# Side-chain replacements in a nanobody against a PVC group 3'-5' exonuclease

The target is a 3'-5' exonuclease from the PVC group.

Target sequence: MHSPAPLGLEAGARMFALALLLGSVRPGIAAPAFPEFPYPATEKVNRLTFTAFDTETTGFDPHGDRIVEIGAVRFSLGGEIVATNWLINPCRHIPRYLKSVHGITDEMVRNAPVFGEVYPCFLQFCKGTLLLAHNAGFDVSFINAELQRAGLTSPSLPVLDTLRIFRTWYPASPSHSLPSLVKWLRLPHGRFHRAGNDAYYVALIFRRYSAGQLESLRDLLSDAGERVLWISPQ

Starting nanobody, numbered sequentially rather than by an antibody scheme: EVQLVESGGGLVQAGESLRLSCAASGSIANAQFAGWYRQPPGKQREGVAAIHVGDAIKYAESVKGRFAISKANAKNTVYLQMNSLRPEDTAVYYCKVILNNVSYWGQGTQVTVSS

A model of the two together, with the target as the first chain:
Amino acid sequence: MHSPAPLGLEAGARMFALALLLGSVRPGIAAPAFPEFPYPATEKVNRLTFTAFDTETTGFDPHGDRIVEIGAVRFSLGGEIVATNWLINPCRHIPRYLKSVHGITDEMVRNAPVFGEVYPCFLQFCKGTLLLAHNAGFDVSFINAELQRAGLTSPSLPVLDTLRIFRTWYPASPSHSLPSLVKWLRLPHGRFHRAGNDAYYVALIFRRYSAGQLESLRDLLSDAGERVLWISPQ
Amino acid sequence: EVQLVESGGGLVQAGESLRLSCAASGSIANAQFAGWYRQPPGKQREGVAAIHVGDAIKYAESVKGRFAISKANAKNTVYLQMNSLRPEDTAVYYCKVILNNVSYWGQGTQVTVSS
């Protein structure tokens, strides 16, 4: 095996692809193909609408496990916050130990729609918004696996990881988990047992950083470590 | 076709540490998933730790704070650092990688923790 690639190929590939999307100088190496980012880098953050989302699952293997709930919160920096959630029939048994984790049981989802029936509603809810998720690679992996399993087409949707963003914004916090940040920022807190609650706290924490701290999408992408994840990449 | 070979298992005393390695025969830099599973004696296989796209990491509640997963792309290897081992961590540990929408599994390595 030859020498290690510098500082993680996944990070380098995403940085390279993001720089190409933002019109930065090409580094001279081939980048993975990515869908074109739907906003110019000069777009003002206070003119954007965001959707924070979170998923609950039957485990953490996107090919072996299924989504049982999607929670979503649409918001702008100065506007109203709109929240919703969808229970999803995973068409399989939910292991009983997960009841203590997210509170979702086989009985709760028996008559719920399947993922393919929920996903168009999710798309309509987040239409025209920039997606956010905390530890977003988890949620993106599961949605992409469910899309593949259902044979669904979807527009390519960029997702920013608020774990990375909040590490940049709140470096003094002892932890960047949502419960830790809620406590550290002295935000009103509740139960973190359902996806809708987690997405709501992402929205509150994101807005707390003050619109005056961010001017452009370029600044936001920089705070995200130049990393963009994609639902339904090309 | 990618082959995965686990190593680093063995017999240890409770409270000690082990580091498992999962060597891949090809590049895992673009893996969609890299993870560790375990099958305790007489029980079903269960997830232990995972790295998803964007380096998103998840742990089973029973190992959180004690185990650490990592991926060294330059070495095509996934690691599991296991600290503060307990007898209930005794299991066969399996590596899984998803690459180009195909799941690959290793053959497993035995970890035995005596009290």

All structures and outcomes described here come from model predictions, not from experiments.

## N101->D

The CDR3 replacement N101->D is predicted to improve binding and becomes the running best. N101 rests against target Q148, whereas D101 only grazes target H63, and binder S103 gains a hydrogen bond to H63. Since the aspartate itself makes little contact, the benefit may come through that new bond.

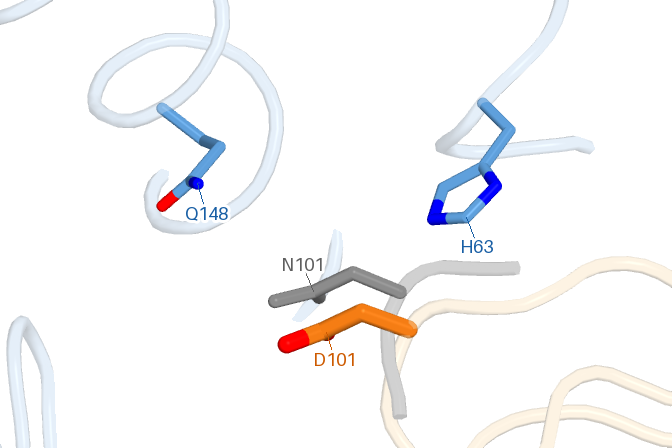
N101->D near target H63 and Q148, with the old side chain in gray, the new one in orange and target residues in blue. Dashes in these pictures mark polar contacts in a single prediction; only those that persist from model to model count as bonds in the text.

## A56->P

With A56->P in CDR2, the nanobody is a far poorer predicted binder, and the replacement is dropped. A56 sits against target N135, G137 and F138, while the proline variant cannot be placed reliably on the target. Proline may crowd this spot or distort the backbone beside binder I57, whose main chain hydrogen-bonds to target N135.

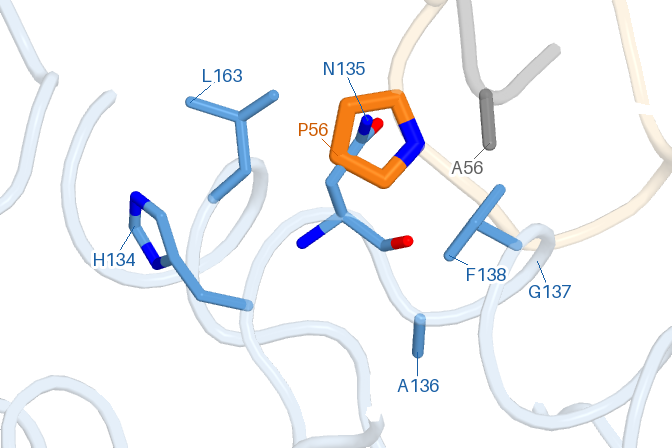
A56->P, overlaid on the earlier design's pose, with target N135, G137 and F138.

## G54->F

G54->F, also in CDR2, is predicted to impair binding and is not kept. The ring lies against target R227 and L229, which glycine hardly reaches, and binder D101 settles against target H63. However, three polar links from binder to target disappear: the Y37–D61 and S103–H63 hydrogen bonds and the D55–R227 salt bridge. The added bulk seems to shift the interface at a cost that outweighs the new packing.

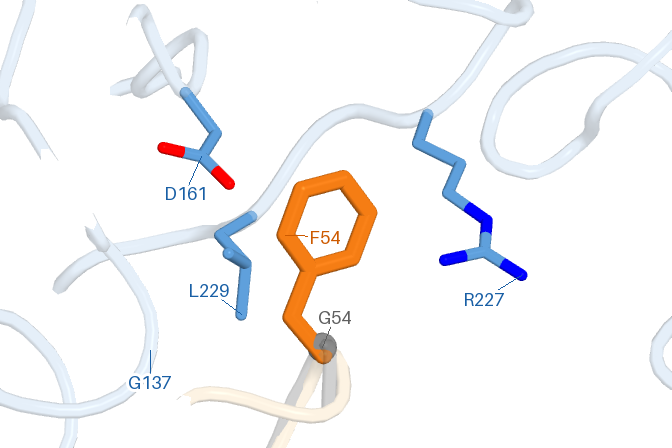
G54->F with target G137, D161, R227 and L229.

## V53->S

Predicted binding is severely impaired by V53->S in CDR2, so valine stays. V53 packs against target G137, a helix residue whose lack of a side chain lets a nonpolar group approach closely. The smaller, polar serine only skims G137 and S141, and framework Y37 loses its hydrogen bond to target D61. The valine probably helps to seat the loop.

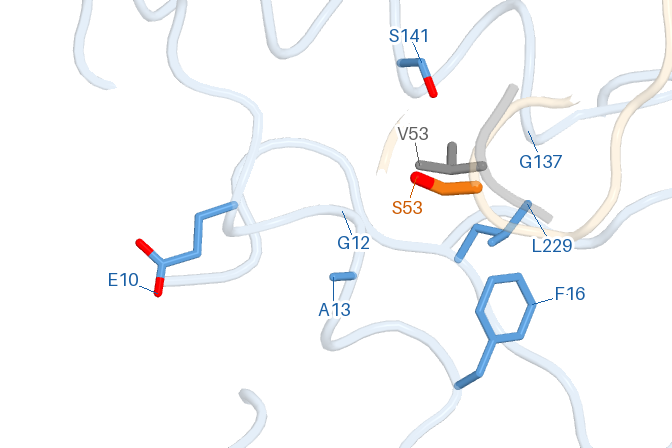
V53->S with target G137, S141 and L229.

## F33->M

The CDR1 variant F33->M is about as good a predicted binder as the running best and is not adopted. F33 covers target D61 and P62, while methionine retains only P62. Nonpolar contact with the proline ring may be what matters most here.

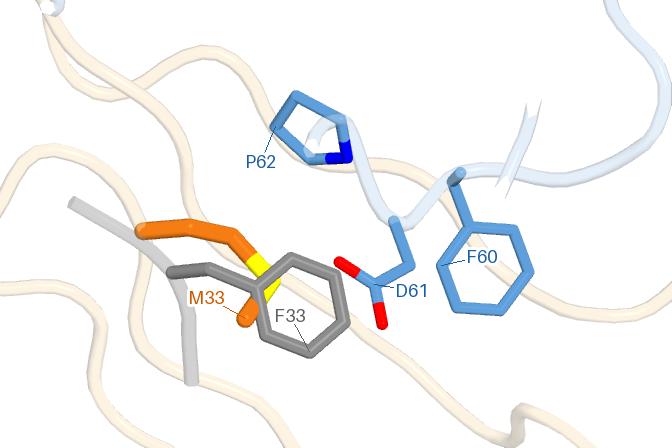
F33->M with target F60, D61 and P62.

## A56->H

A56->H is predicted to impair binding greatly and is discarded. In place of alanine's close fit against target N135, G137 and F138, there is no dependable pose. Histidine and proline are chemically very different, so their similar outcomes suggest a site with room for little more than a methyl group.

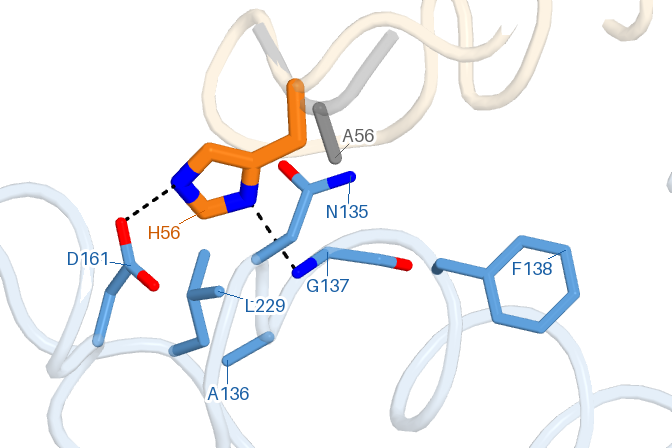
A56->H with target N135, A136, G137 and F138.

## V53->D

V53->D gives a much poorer predicted binder, leaving the running best unchanged. Like serine, aspartate makes only glancing contact with target G137 and S141, and the bond from binder Y37 to target D61 is again lost. With a neutral and a charged residue both faring badly, the loss of valine's nonpolar packing is the likeliest cause.

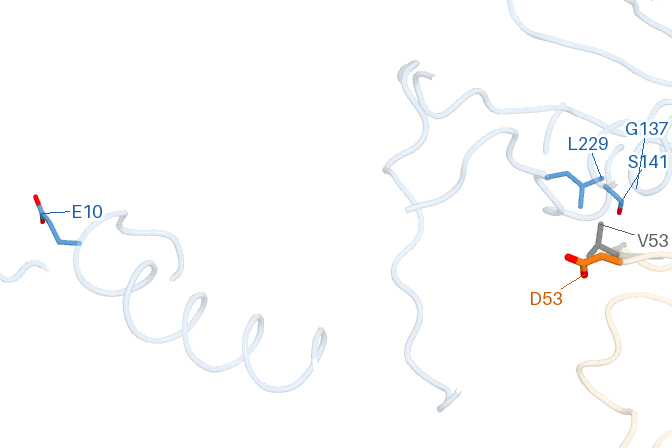
V53->D with target E10, G137, S141 and L229.

## F33->K

The replacement F33->K is predicted to impair binding sharply and is set aside. Phenylalanine lies on target D61 and P62, but the lysine variant has no trustworthy placement. Although D61 is acidic, it already pairs with binder K96. Given that methionine is tolerated, the likely problem is a charge where P62 needs nonpolar cover.

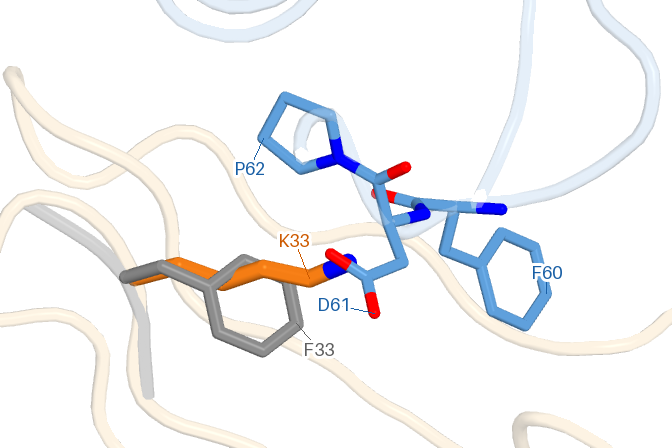
F33->K, overlaid on the earlier design's pose, with target F60, D61 and P62.

## Y59->F

Y59->F in CDR2 leaves predicted binding essentially unchanged, and tyrosine is retained. Either ring just brushes target F60, so the hydroxyl appears to contribute little at this edge of the interface.

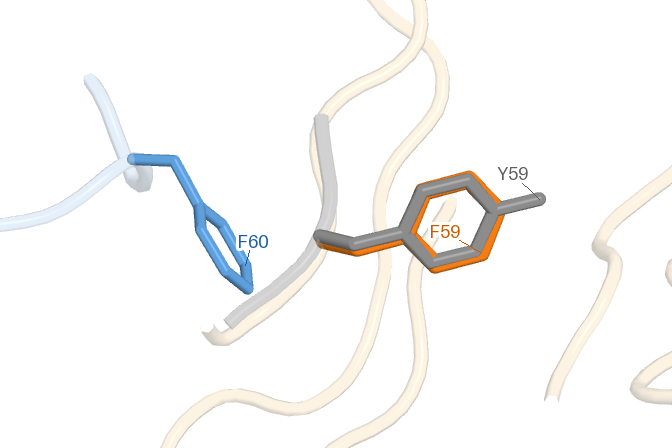
Y59->F with target F60.

## H52->Y

The CDR2 variant H52->Y is a better predicted binder and takes over as the running best, with D101 carried along. H52 hydrogen-bonds to the backbone of target F60 and lies against P62, F138 and S141. Tyrosine keeps the bond and the P62 and F138 contacts, and trades S141 for packing on F60 and G137.

Elsewhere, binder F33 and A56 lose their contacts with target D61 and F138, respectively, and binder Y37 loses its hydrogen bond to D61. The larger ring apparently fills this mostly nonpolar site well enough to compensate.

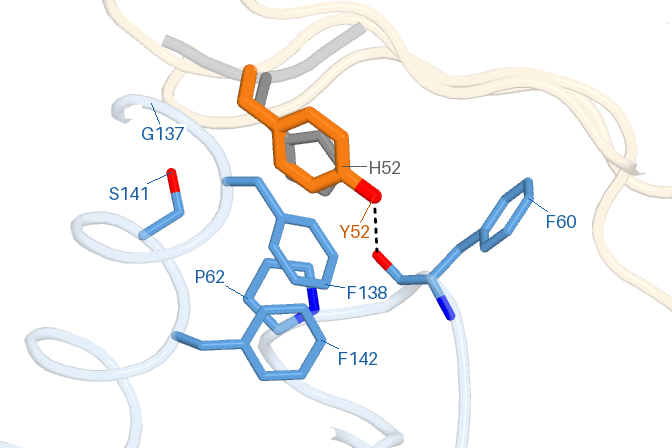
H52->Y with target F60, P62, G137, F138, S141 and F142.

## D101->H

D101->H is predicted to impair binding, so aspartate remains. In this comparison both side chains are at the fringe of target H63 and Q148, and the contacts do not explain the difference. Aspartate's advantage over both asparagine and histidine could reflect a preference for negative charge.

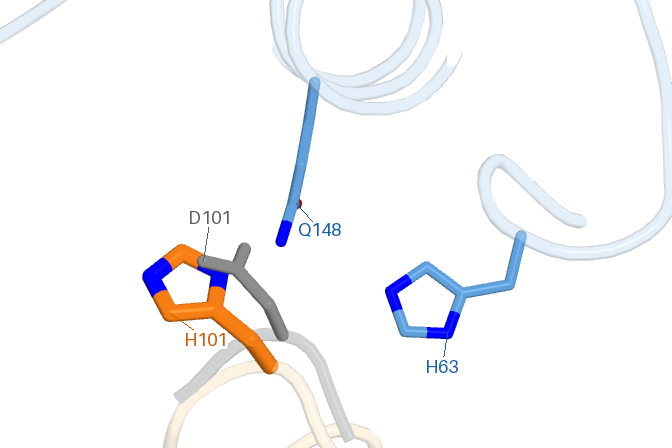
D101->H with target H63 and Q148.

## D55->S

Little changes in predicted binding with D55->S in CDR2, which is not carried forward. D55 forms a salt bridge to target R227 in earlier models, but in the running best it is only marginally in contact with R164 and R227. Serine stays just within reach of R227, and the charge seems dispensable.

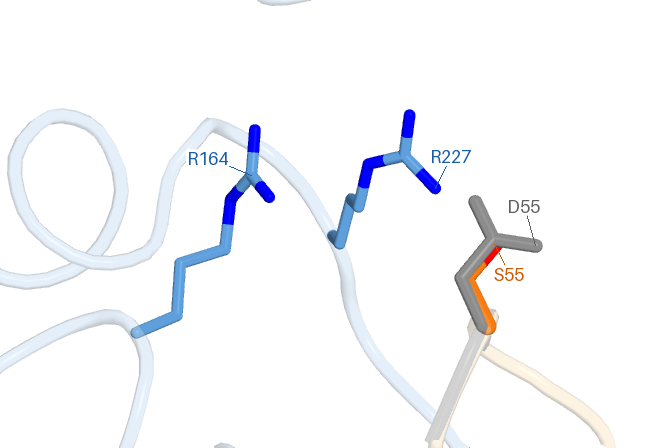
D55->S with target R164 and R227.

## Y52->F

Y52->F yields a poorer predicted binder, and the running best keeps its tyrosine. Phenylalanine packs against the same target residues, F60, P62, G137 and F138, but cannot hydrogen-bond to the F60 backbone. A new contact between binder A60 and target F60 does not make up for this. Because only the hydroxyl is removed, the result suggests that its bond matters alongside the ring's packing.

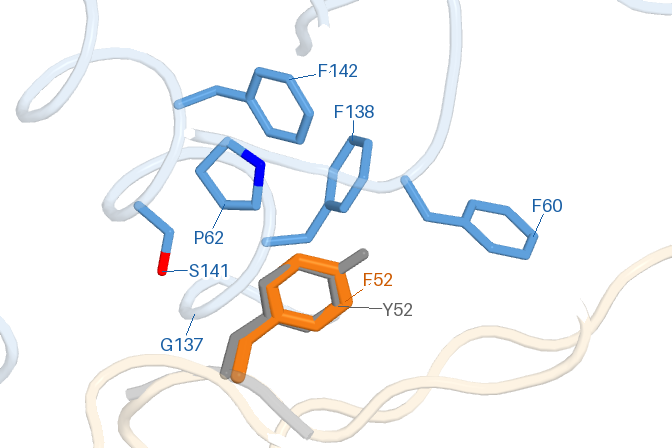
Y52->F with target F60, P62, G137 and F138.

## I57->V

The CDR2 replacement I57->V has no appreciable effect on predicted binding and is not taken up. Both residues hydrogen-bond to target N135 through their main chain, which a shorter side chain would not be expected to disturb. Binder A60 gains contact with target F60, without evident benefit.

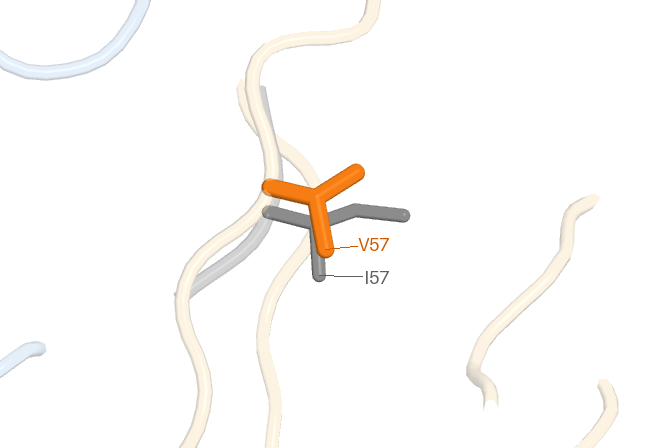
I57->V, with no target residue close enough to be drawn.

## I57->F

I57->F is predicted to improve binding and becomes the running best. The main-chain hydrogen bond to target N135 persists and no new contact appears, so the contacts leave the gain unexplained. The ring might steady the local backbone, but that is conjecture.

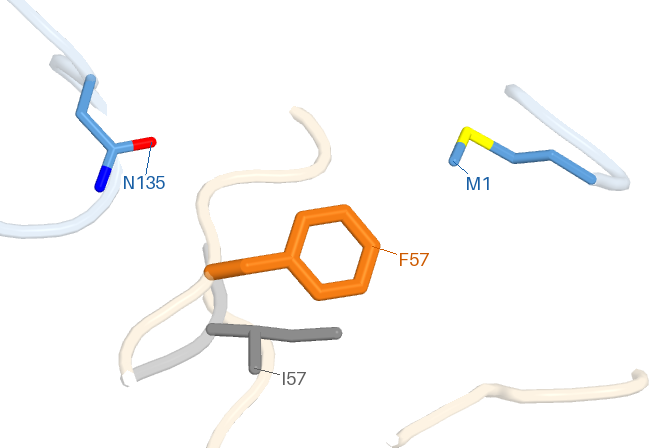
I57->F with target M1 and N135.

## Final design

The best design overall combines H52->Y, I57->F and N101->D. It is a far better predicted binder than the starting nanobody, and its interface is modelled with confidence.

Final sequence: EVQLVESGGGLVQAGESLRLSCAASGSIANAQFAGWYRQPPGKQREGVAAIYVGDAFKYAESVKGRFAISKANAKNTVYLQMNSLRPEDTAVYYCKVILNDVSYWGQGTQVTVSS

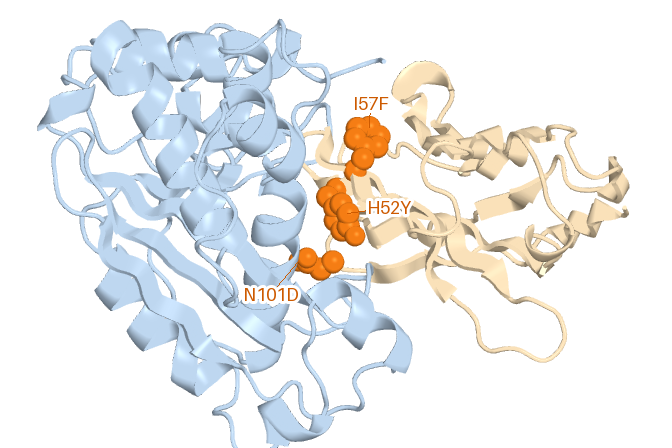
The final complex, with the target in pale blue, the binder in pale orange and the side chains that differ from the start as orange spheres.

## What the predictions favor against this target

The predictions favor a binder that covers both the target's F60–H63 loop and its N135–F138 stretch. Binder position 52 bridges the two and does best with tyrosine, which combines aromatic packing with a hydrogen bond to the target F60 backbone. Around it, the preferred side chains are nonpolar: valine at 53 against target G137, a compact alanine at 56 against N135 and G137, and phenylalanine or methionine at 33 over P62. Binder position 57 bonds to target N135 through its main chain and does best with phenylalanine, while position 101, near target H63 and Q148, favors aspartate.

The final model also includes contacts from binder residues that were never varied. K96 forms a salt bridge with target D61, K58 lies against target F60 and F138, and I98 and S103 engage target H63. Binder D55 pairs with target R227 in that model, although serine at 55, like phenylalanine at 59, makes little difference when tested.

The predictions argue most strongly against proline or a bulky residue at binder position 56, polar or acidic residues at 53, and lysine at 33. They also disfavor a large ring at 54, histidine at 101 and the loss of the hydrogen-bonding group at 52.